Biochemist: What is the target, and where is the site?

Structural biologist: It is a DUF5666 domain-containing protein from an Acidobacteriota bacterium, possibly just one domain of it. The site spans several strands and adjoining loops, and the binder is a nanobody. Every structure and binding effect here is computed, and none is measured.

Biochemist: The target sequence is: MTRTLTAALVAVLTAGAAYAHHSYGAYYENQTITIEGTLETIRFANPHVIMTLRTDAQQLYTLEWQNLVQLRHGNVGPTTLKAGDRIVVIGSPPRDPSSHMITLLREISRPSDGWRWRRTTRQ

The starting nanobody is: QVQLVESGGGLVQAGGSLRLSCAVSGRSVSSFAMGWFRQAPGKEREFVAGILRSTGITYVADSAKGRFTISRDNAKNSVYLQMDSLKPEDTALYYCAANRDGLIVSGGNDGYSDYWGQGTQVTVSS

Modelled complex:
């Protein structure tokens, strides 16, 4: 039982690290992609706030933001952005461009009123 | 058909200035996010500067910040790269590129630019 409990604890820590690492393997984490468009949907919920953004070329992108605790610390709440907002977003590009998914968001701005969010050094 | 034609390259002494032009034909320049990239011999192509299609907000790579400025002239259907305080390490073939989805990507990856020019050479001598 003692060896089994120790192995379970190690496995839990290892699985957590592997999960976090695996989540971003599909992206060029050291590159940026900048996209502008109209916010269509926002689901303000854990584990990540998910947005959809439509470009002027009519392509829909899915944007994976931070969790609710992180966003509240950045003064972002469920009404901070709304459908119809024109925004500019900086994140990491996917290795497969056809996935149309962007994560590791670094900055969001709304030029109409000068509102801006920037990621701290933590996600 | 969309074509991009760069011009304005040349030989310049360190500390000097050049202005590169990218003439767009076949479609309005405002249909794209536009970018400048460069490739030195034996190196990967790298992002230099970009301009968003709708807002016109610009982005410049860290290696060029404070020295290079991208701009767009819709009436001339052209994009420009003003290069000031040039250094020998700016020596490269400079490309104009266009993305129809309005994306600017800091890597030189093929899948994120729909059109490329043939390039214009910039050589900076000490």
């Amino acid at each position: 039982m003692t060896r089994t409990l120790t192995a379970a604890l190690v496995a839990v820590l290892t699985a957590g690290a592997a999960y976090a690492h695996h989540s971003y393997g599909a992206y060029y984490e050291n590159q940026t992609i900048t996209i502008e468009g109209t916010l269509e949907t926002i689901r303000f919920a854990n584990p990540h706030v998910i947005m959809t953004l439509r470009t002027d070329a009519q392509q829909l992108y899915t944007l994976e933001w931070q969790n609710l605790v992180q966003l509240r610390h950045g003064n972002v709440g469920p009404t901070t952005l709304k459908a119809g907002d024109r925004i500019v977003v900086i994140g990491s590009p996917p290795r497969d461009p056809s996935s149309h998914m962007i994560t590791l968001l670094r900055e969001i701005s709304r030029p109409s009123d000068g509102w801006r969010w920037r990621r701290t050094t933590r996600q | 058909q969309v074509q991009l034609v760069e011009s304005g390259g040349g030989l310049v002494q360190a500390g000097g200035s050049l202005r590169l032009s990218c003439a767009v034909s076949g479609r309005s320049v405002s249909s794209f996010a536009m970018g400048w990239f460069r490739q030195a011999p034996g190196k990967e192509r790298e992002f230099v500067a970009g301009i968003l299609r709708s807002t016109g907000i610009t982005y410049v790579a860290d290696s060029a910040k404070g020295r290079f400025t991208i701009s767009r002239d819709n009436a001339k259907n052209s994009v420009y790269l003003q290069m000031d305080s040039l250094k020998p390490e700016d020596t490269a073939l400079y490309y104009c590129a266009a993305n129809r989805d309005g994306l600017i990507v800091s890597g030189g990856n093929d899948g994120y630019s729909d059109y490329w020019g043939q390039g214009t050479q910039v050589t900076v001598s000490s």

Numbering runs sequentially along each chain, without an antibody scheme. If we introduce S54->T/N109->L in the first round, should we expect the binder to improve?

Structural biologist: Yes, improvement is expected, and this becomes the running best. In CDR2, T54 keeps serine's hydrogen bonds to target E36 and D56. In CDR3, position 109 trades a hydrogen bond to target Q31 for leucine packing against Y28, while binder G107's backbone picks up Q31. Covering an aromatic ring plausibly helps, but neither edit is isolated.

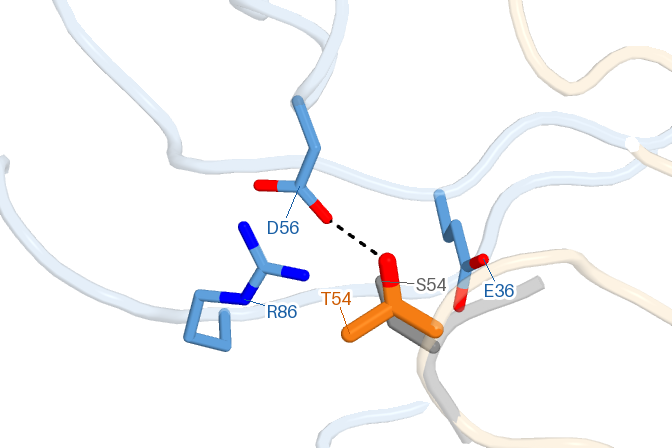
S54->T beside target E36, D56 and R86, with the old side chain gray, the new one orange and target residues blue. In every panel, a dashed line is a polar contact in that particular model; the description keeps to bonds found in a majority of the models.

Biochemist: Is predicted binding diminished in the L52->T variant?

Structural biologist: Yes, greatly. This CDR2 leucine rests against target T34, E36 and V88, which threonine only grazes. The patch probably needs a longer nonpolar side chain, and binder T54's new contacts with target R86 do not compensate.

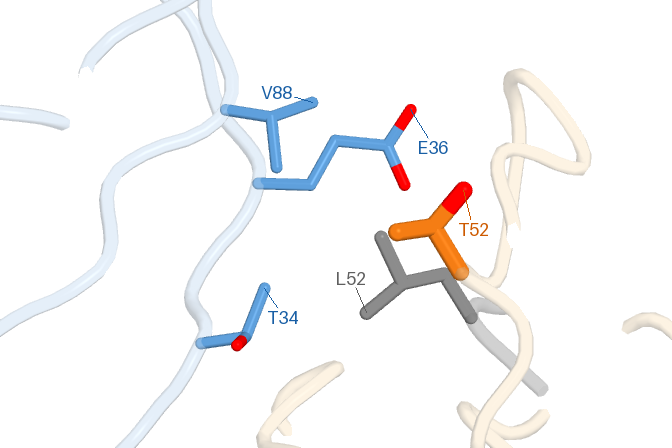
L52->T beside target T34, E36 and V88.

Biochemist: Relative to the running best, is I57->L/I104->D modelled as tighter or looser?

Structural biologist: Far looser. Position 57 stays marginal, but in CDR3, D104 loses isoleucine's backbone pairing with target T34. Binder L103 takes over that pairing and leaves target I33, I35 and Y61. The loop seems to slip along the strand, perhaps because aspartate favors strand geometry less than isoleucine does.

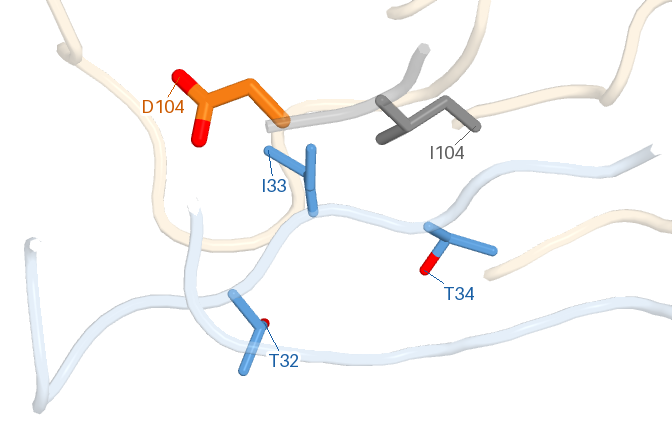
I104->D beside target T32, I33 and T34.

Biochemist: Is R53->Y/S106->Y predicted to improve on the running best?

Structural biologist: No, it is a large step backward. Binder R53 ordinarily bonds through its backbone to target E36 and lies against D56, while binder S106 bonds to target Q31 and T32. The variant cannot be placed reliably, so contacts cannot tell us which edit is responsible.

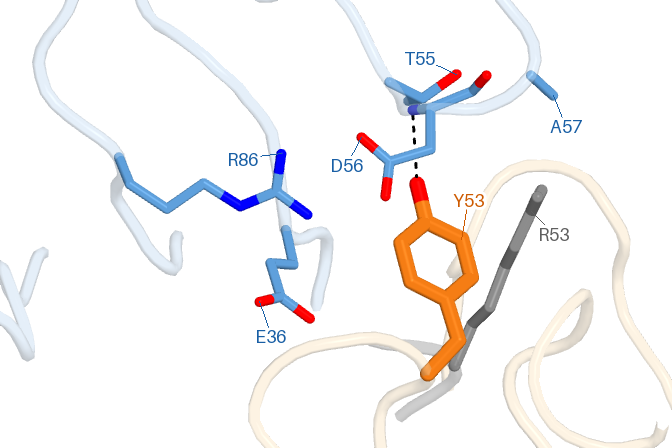
R53->Y near target E36, D56 and R86.

Biochemist: Does T55->F/Y112->V compromise predicted binding?

Structural biologist: Yes, severely, and its placement is uncertain too. Phenylalanine lacks the hydroxyl that binder T55 offers target E36. Valine lacks the ring that CDR3's Y112 lays against target I33, P93, P94 and P97, and the hydroxyl that reaches P94's backbone. Either loss could matter.

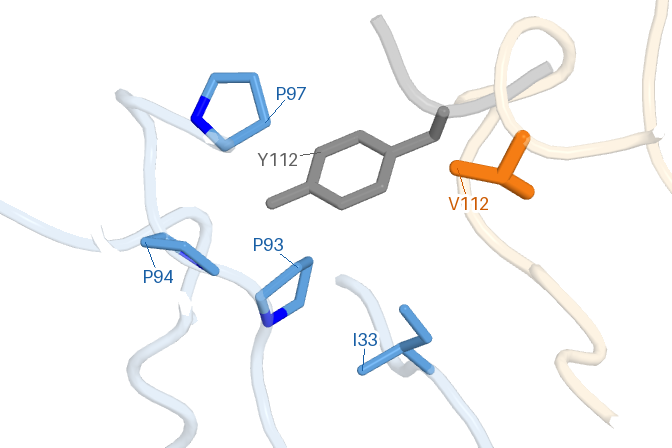
Y112->V near target I33, P93, P94 and P97.

Biochemist: With G108->N, should we expect improvement?

Structural biologist: Yes, a gain is expected, and N108 joins the running best. Neither residue at this CDR3 position touches the target steadily, but binder Y59 now packs against target I90, and binder L109 against target P93. Replacing a flexible glycine may steady the loop.

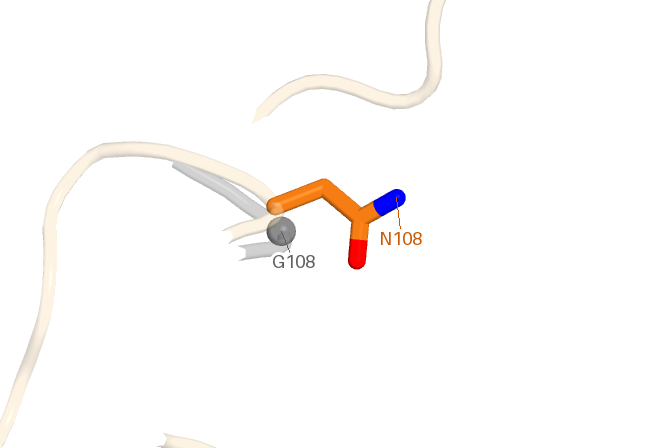
G108->N, with no target residue close enough to draw.

Biochemist: Does V105->I diminish computed binding?

Structural biologist: Yes, it does. Both side chains sit against target I33, but binder S106 and G107 lose their hydrogen bonds to target Q31, and binder Y59 leaves target I90. The extra methylene may nudge CDR3 out of place.

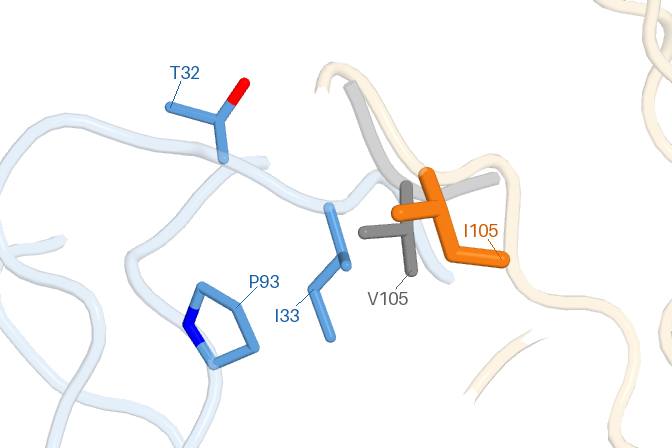
V105->I beside target T32, I33 and P93.

Biochemist: Is T55->R/G111->Y predicted to bind more tightly or more loosely?

Structural biologist: Much more loosely. Binder Y111 reaches target P97, which glycine only brushed, but R55 abandons threonine's hydrogen bonds to target E36 and lies against P111. Binder L52 and R53 also lose contacts with E36, and T54 its bond to target D56. Despite its complementary charge, arginine may be too long here, though the tyrosine could share responsibility.

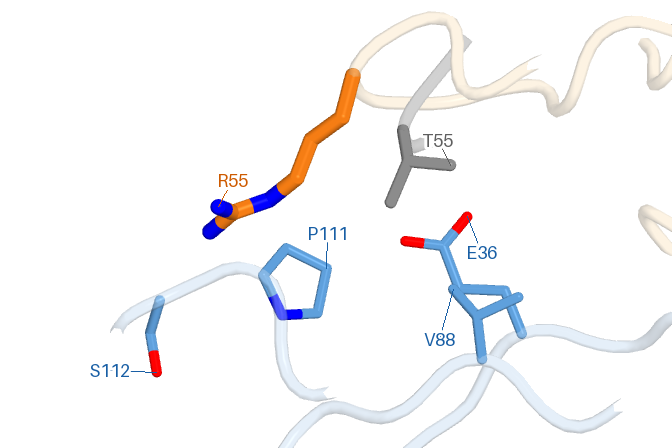
T55->R near target E36, V88 and P111.

Biochemist: Would G102->N/S106->T be a predicted improvement on the running best?

Structural biologist: No, a large setback. In CDR3, T106 still bonds to target T32 but loses Q31. N102 engages target E36, where glycine only skimmed T34, while binder R53 and T54 lose their backbone bonds to E36. The asparagine may be competing with CDR2 for that residue.

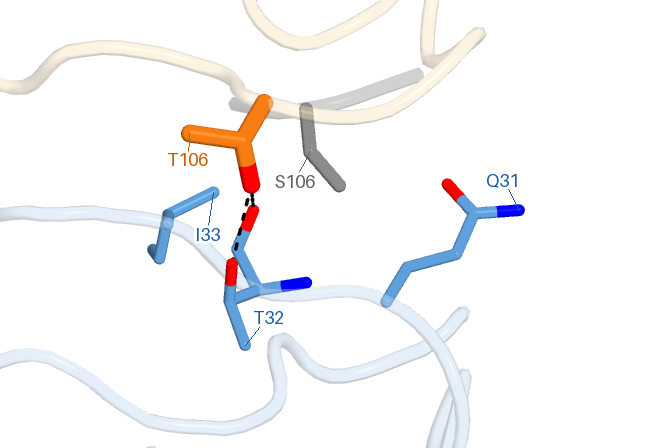
S106->T beside target Q31, T32 and I33.

Biochemist: Does T55->A/G102->A compromise binding in the model?

Structural biologist: Yes, heavily. Binder A55 keeps the backbone bond to target E36 but has no hydroxyl for the side-chain bond. Binder A102 takes L103's place against target I33 and I35, and L103 pairs with target T34, suggesting another slip of CDR3. Both edits could contribute.

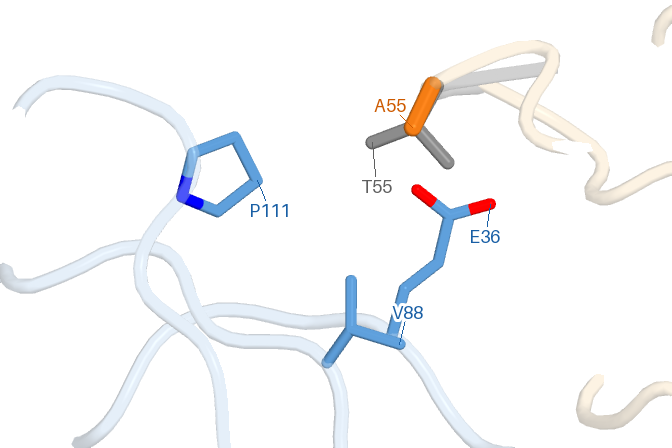
T55->A near target E36, V88 and P111.

Biochemist: If we introduce T55->P alone, should the binder improve?

Structural biologist: No, expect a steep decline. Proline has neither a backbone NH nor a hydroxyl to offer target E36, and it makes no steady contact. Binder R53 also loses its bond to E36, and T54 its bond to target D56, so the CDR2 turn probably depends on hydrogen bonding at 55.

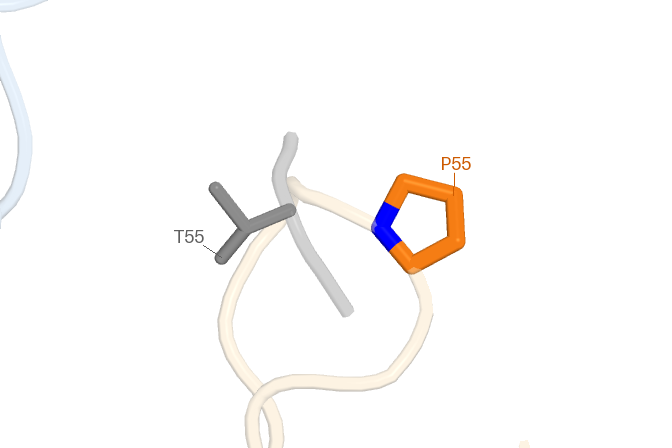
T55->P, with the old binder overlaid on the new pose and no target residue close enough to draw.

Biochemist: Is predicted binding diminished by L109->Y?

Structural biologist: Yes, sharply. Tyrosine keeps leucine's packing against target Y28 and P93 and adds a hydrogen bond to P94's backbone, but gives up Q31. Meanwhile binder L103 leaves target I33 and I35. Accommodating the ring apparently disturbs more valuable packing elsewhere in CDR3.

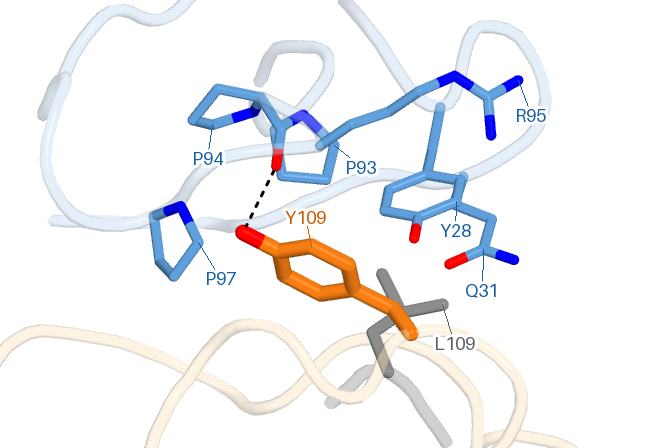
L109->Y near target Y28, Q31, P93 and P94.

Biochemist: Is R100->I modelled as tighter or looser?

Structural biologist: Neither; predicted affinity roughly matches the running best, so R100 stays. Both residues at this CDR3 position only graze target A57, suggesting that the charge contributes little.

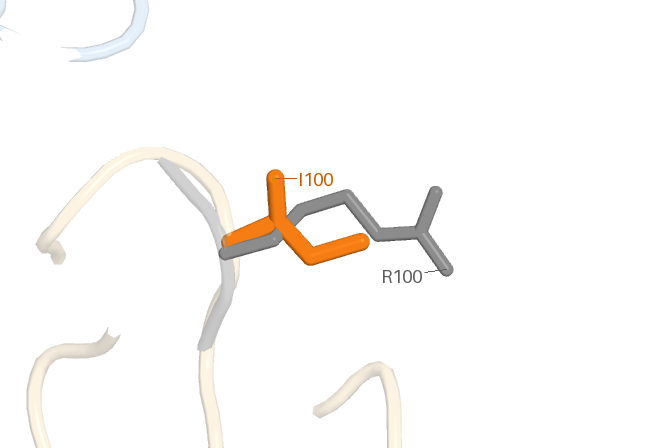
R100->I, with no target residue close enough to draw.

Biochemist: Is I104->V/Y112->K predicted to be an improvement?

Structural biologist: No, it falls far behind. Binder K112 makes no steady contact, forfeiting tyrosine's hold on target I33 and the proline-rich loop. V104 packs against target I33 but loses the backbone pairing with T34, and binder L103 leaves target I33, I35 and Y61. A flexible lysine is probably a poor substitute for a ring against prolines, but its effect cannot be separated from valine's.

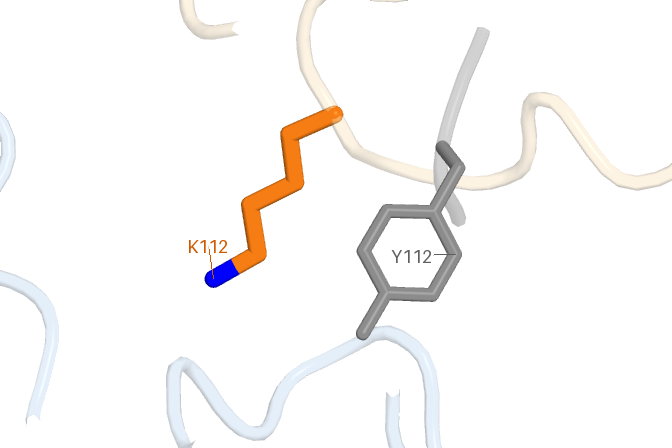
Y112->K, with the old binder overlaid on the new pose and no target residue close enough to draw.

Biochemist: Does L109->F compromise predicted binding?

Structural biologist: Yes, greatly. Leucine fits against target Y28, Q31 and P93, whereas phenylalanine merely brushes Q31, and binder S106 and G107 lose their bonds to that glutamine. Together with the tyrosine result, this suggests that leucine's shape matters beyond its hydrophobicity.

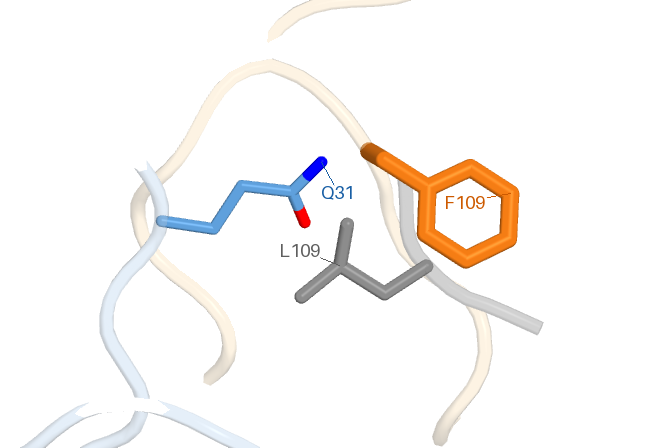
L109->F near target Q31, with the old binder overlaid on the new pose.

Biochemist: If we introduce T55->S/S106->Y, should we expect improvement?

Structural biologist: Yes, improvement is expected, and both edits are kept. Binder S55 preserves threonine's backbone and side-chain bonds to target E36. Y106 gives up serine's bonds to target Q31 and T32, but lies along T32, I33 and T34 and hydrogen-bonds to T34. That broader coverage may outweigh the losses, which include binder contacts with target I90 and L109's packing against P93, though neither edit is isolated. The earlier setback with Y106 may therefore reflect R53->Y or that combination.

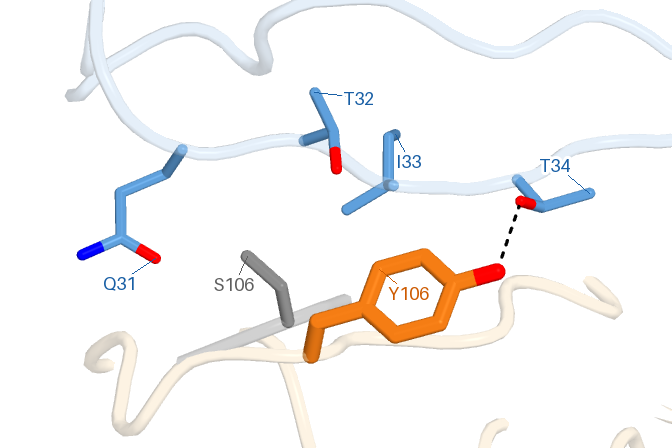
S106->Y beside target Q31, T32, I33 and T34.

Biochemist: Which design is best overall?

Structural biologist: The one carrying S54->T/T55->S/S106->Y/G108->N/N109->L. It is predicted to bind far better than the start, with a confidently modelled interface.

Its sequence is: QVQLVESGGGLVQAGGSLRLSCAVSGRSVSSFAMGWFRQAPGKEREFVAGILRTSGITYVADSAKGRFTISRDNAKNSVYLQMDSLKPEDTALYYCAANRDGLIVYGNLDGYSDYWGQGTQVTVSS

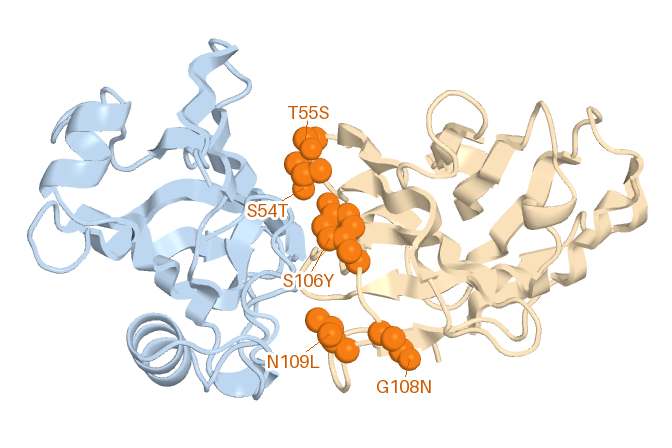
The whole final complex, with the target pale blue, the binder pale orange and side chains that differ from the start as orange spheres.

Biochemist: What does this target want from a binder?

Structural biologist: The predictions favor a grip on the target strand from T32 to E36. In CDR2, that means leucine at 52 against target V88, backbone bonds from 53 through 55 to target E36, and small hydroxyl side chains at 54 and 55 for target D56 and E36.

In CDR3, they favor L103 against target I33, I35 and Y61, with D101 bonding to that tyrosine, I104 paired with target T34, and a compact valine at 105. Tyrosine fits at 106, at least alongside S55. Asparagine at 108 appears to help indirectly, leucine at 109 covers target Y28, and tyrosine at 112 meets the target's prolines.

They disfavor threonine at 52, proline at 55 and aromatic rings at 109. On the weaker evidence of paired edits, they also disfavor enlarging G102, replacing I104 or Y112, and putting a bulky or hydroxyl-free residue at 55. Above all, avoid new contacts that pull CDR2 off target E36 or shift L103 off its hydrophobic patch.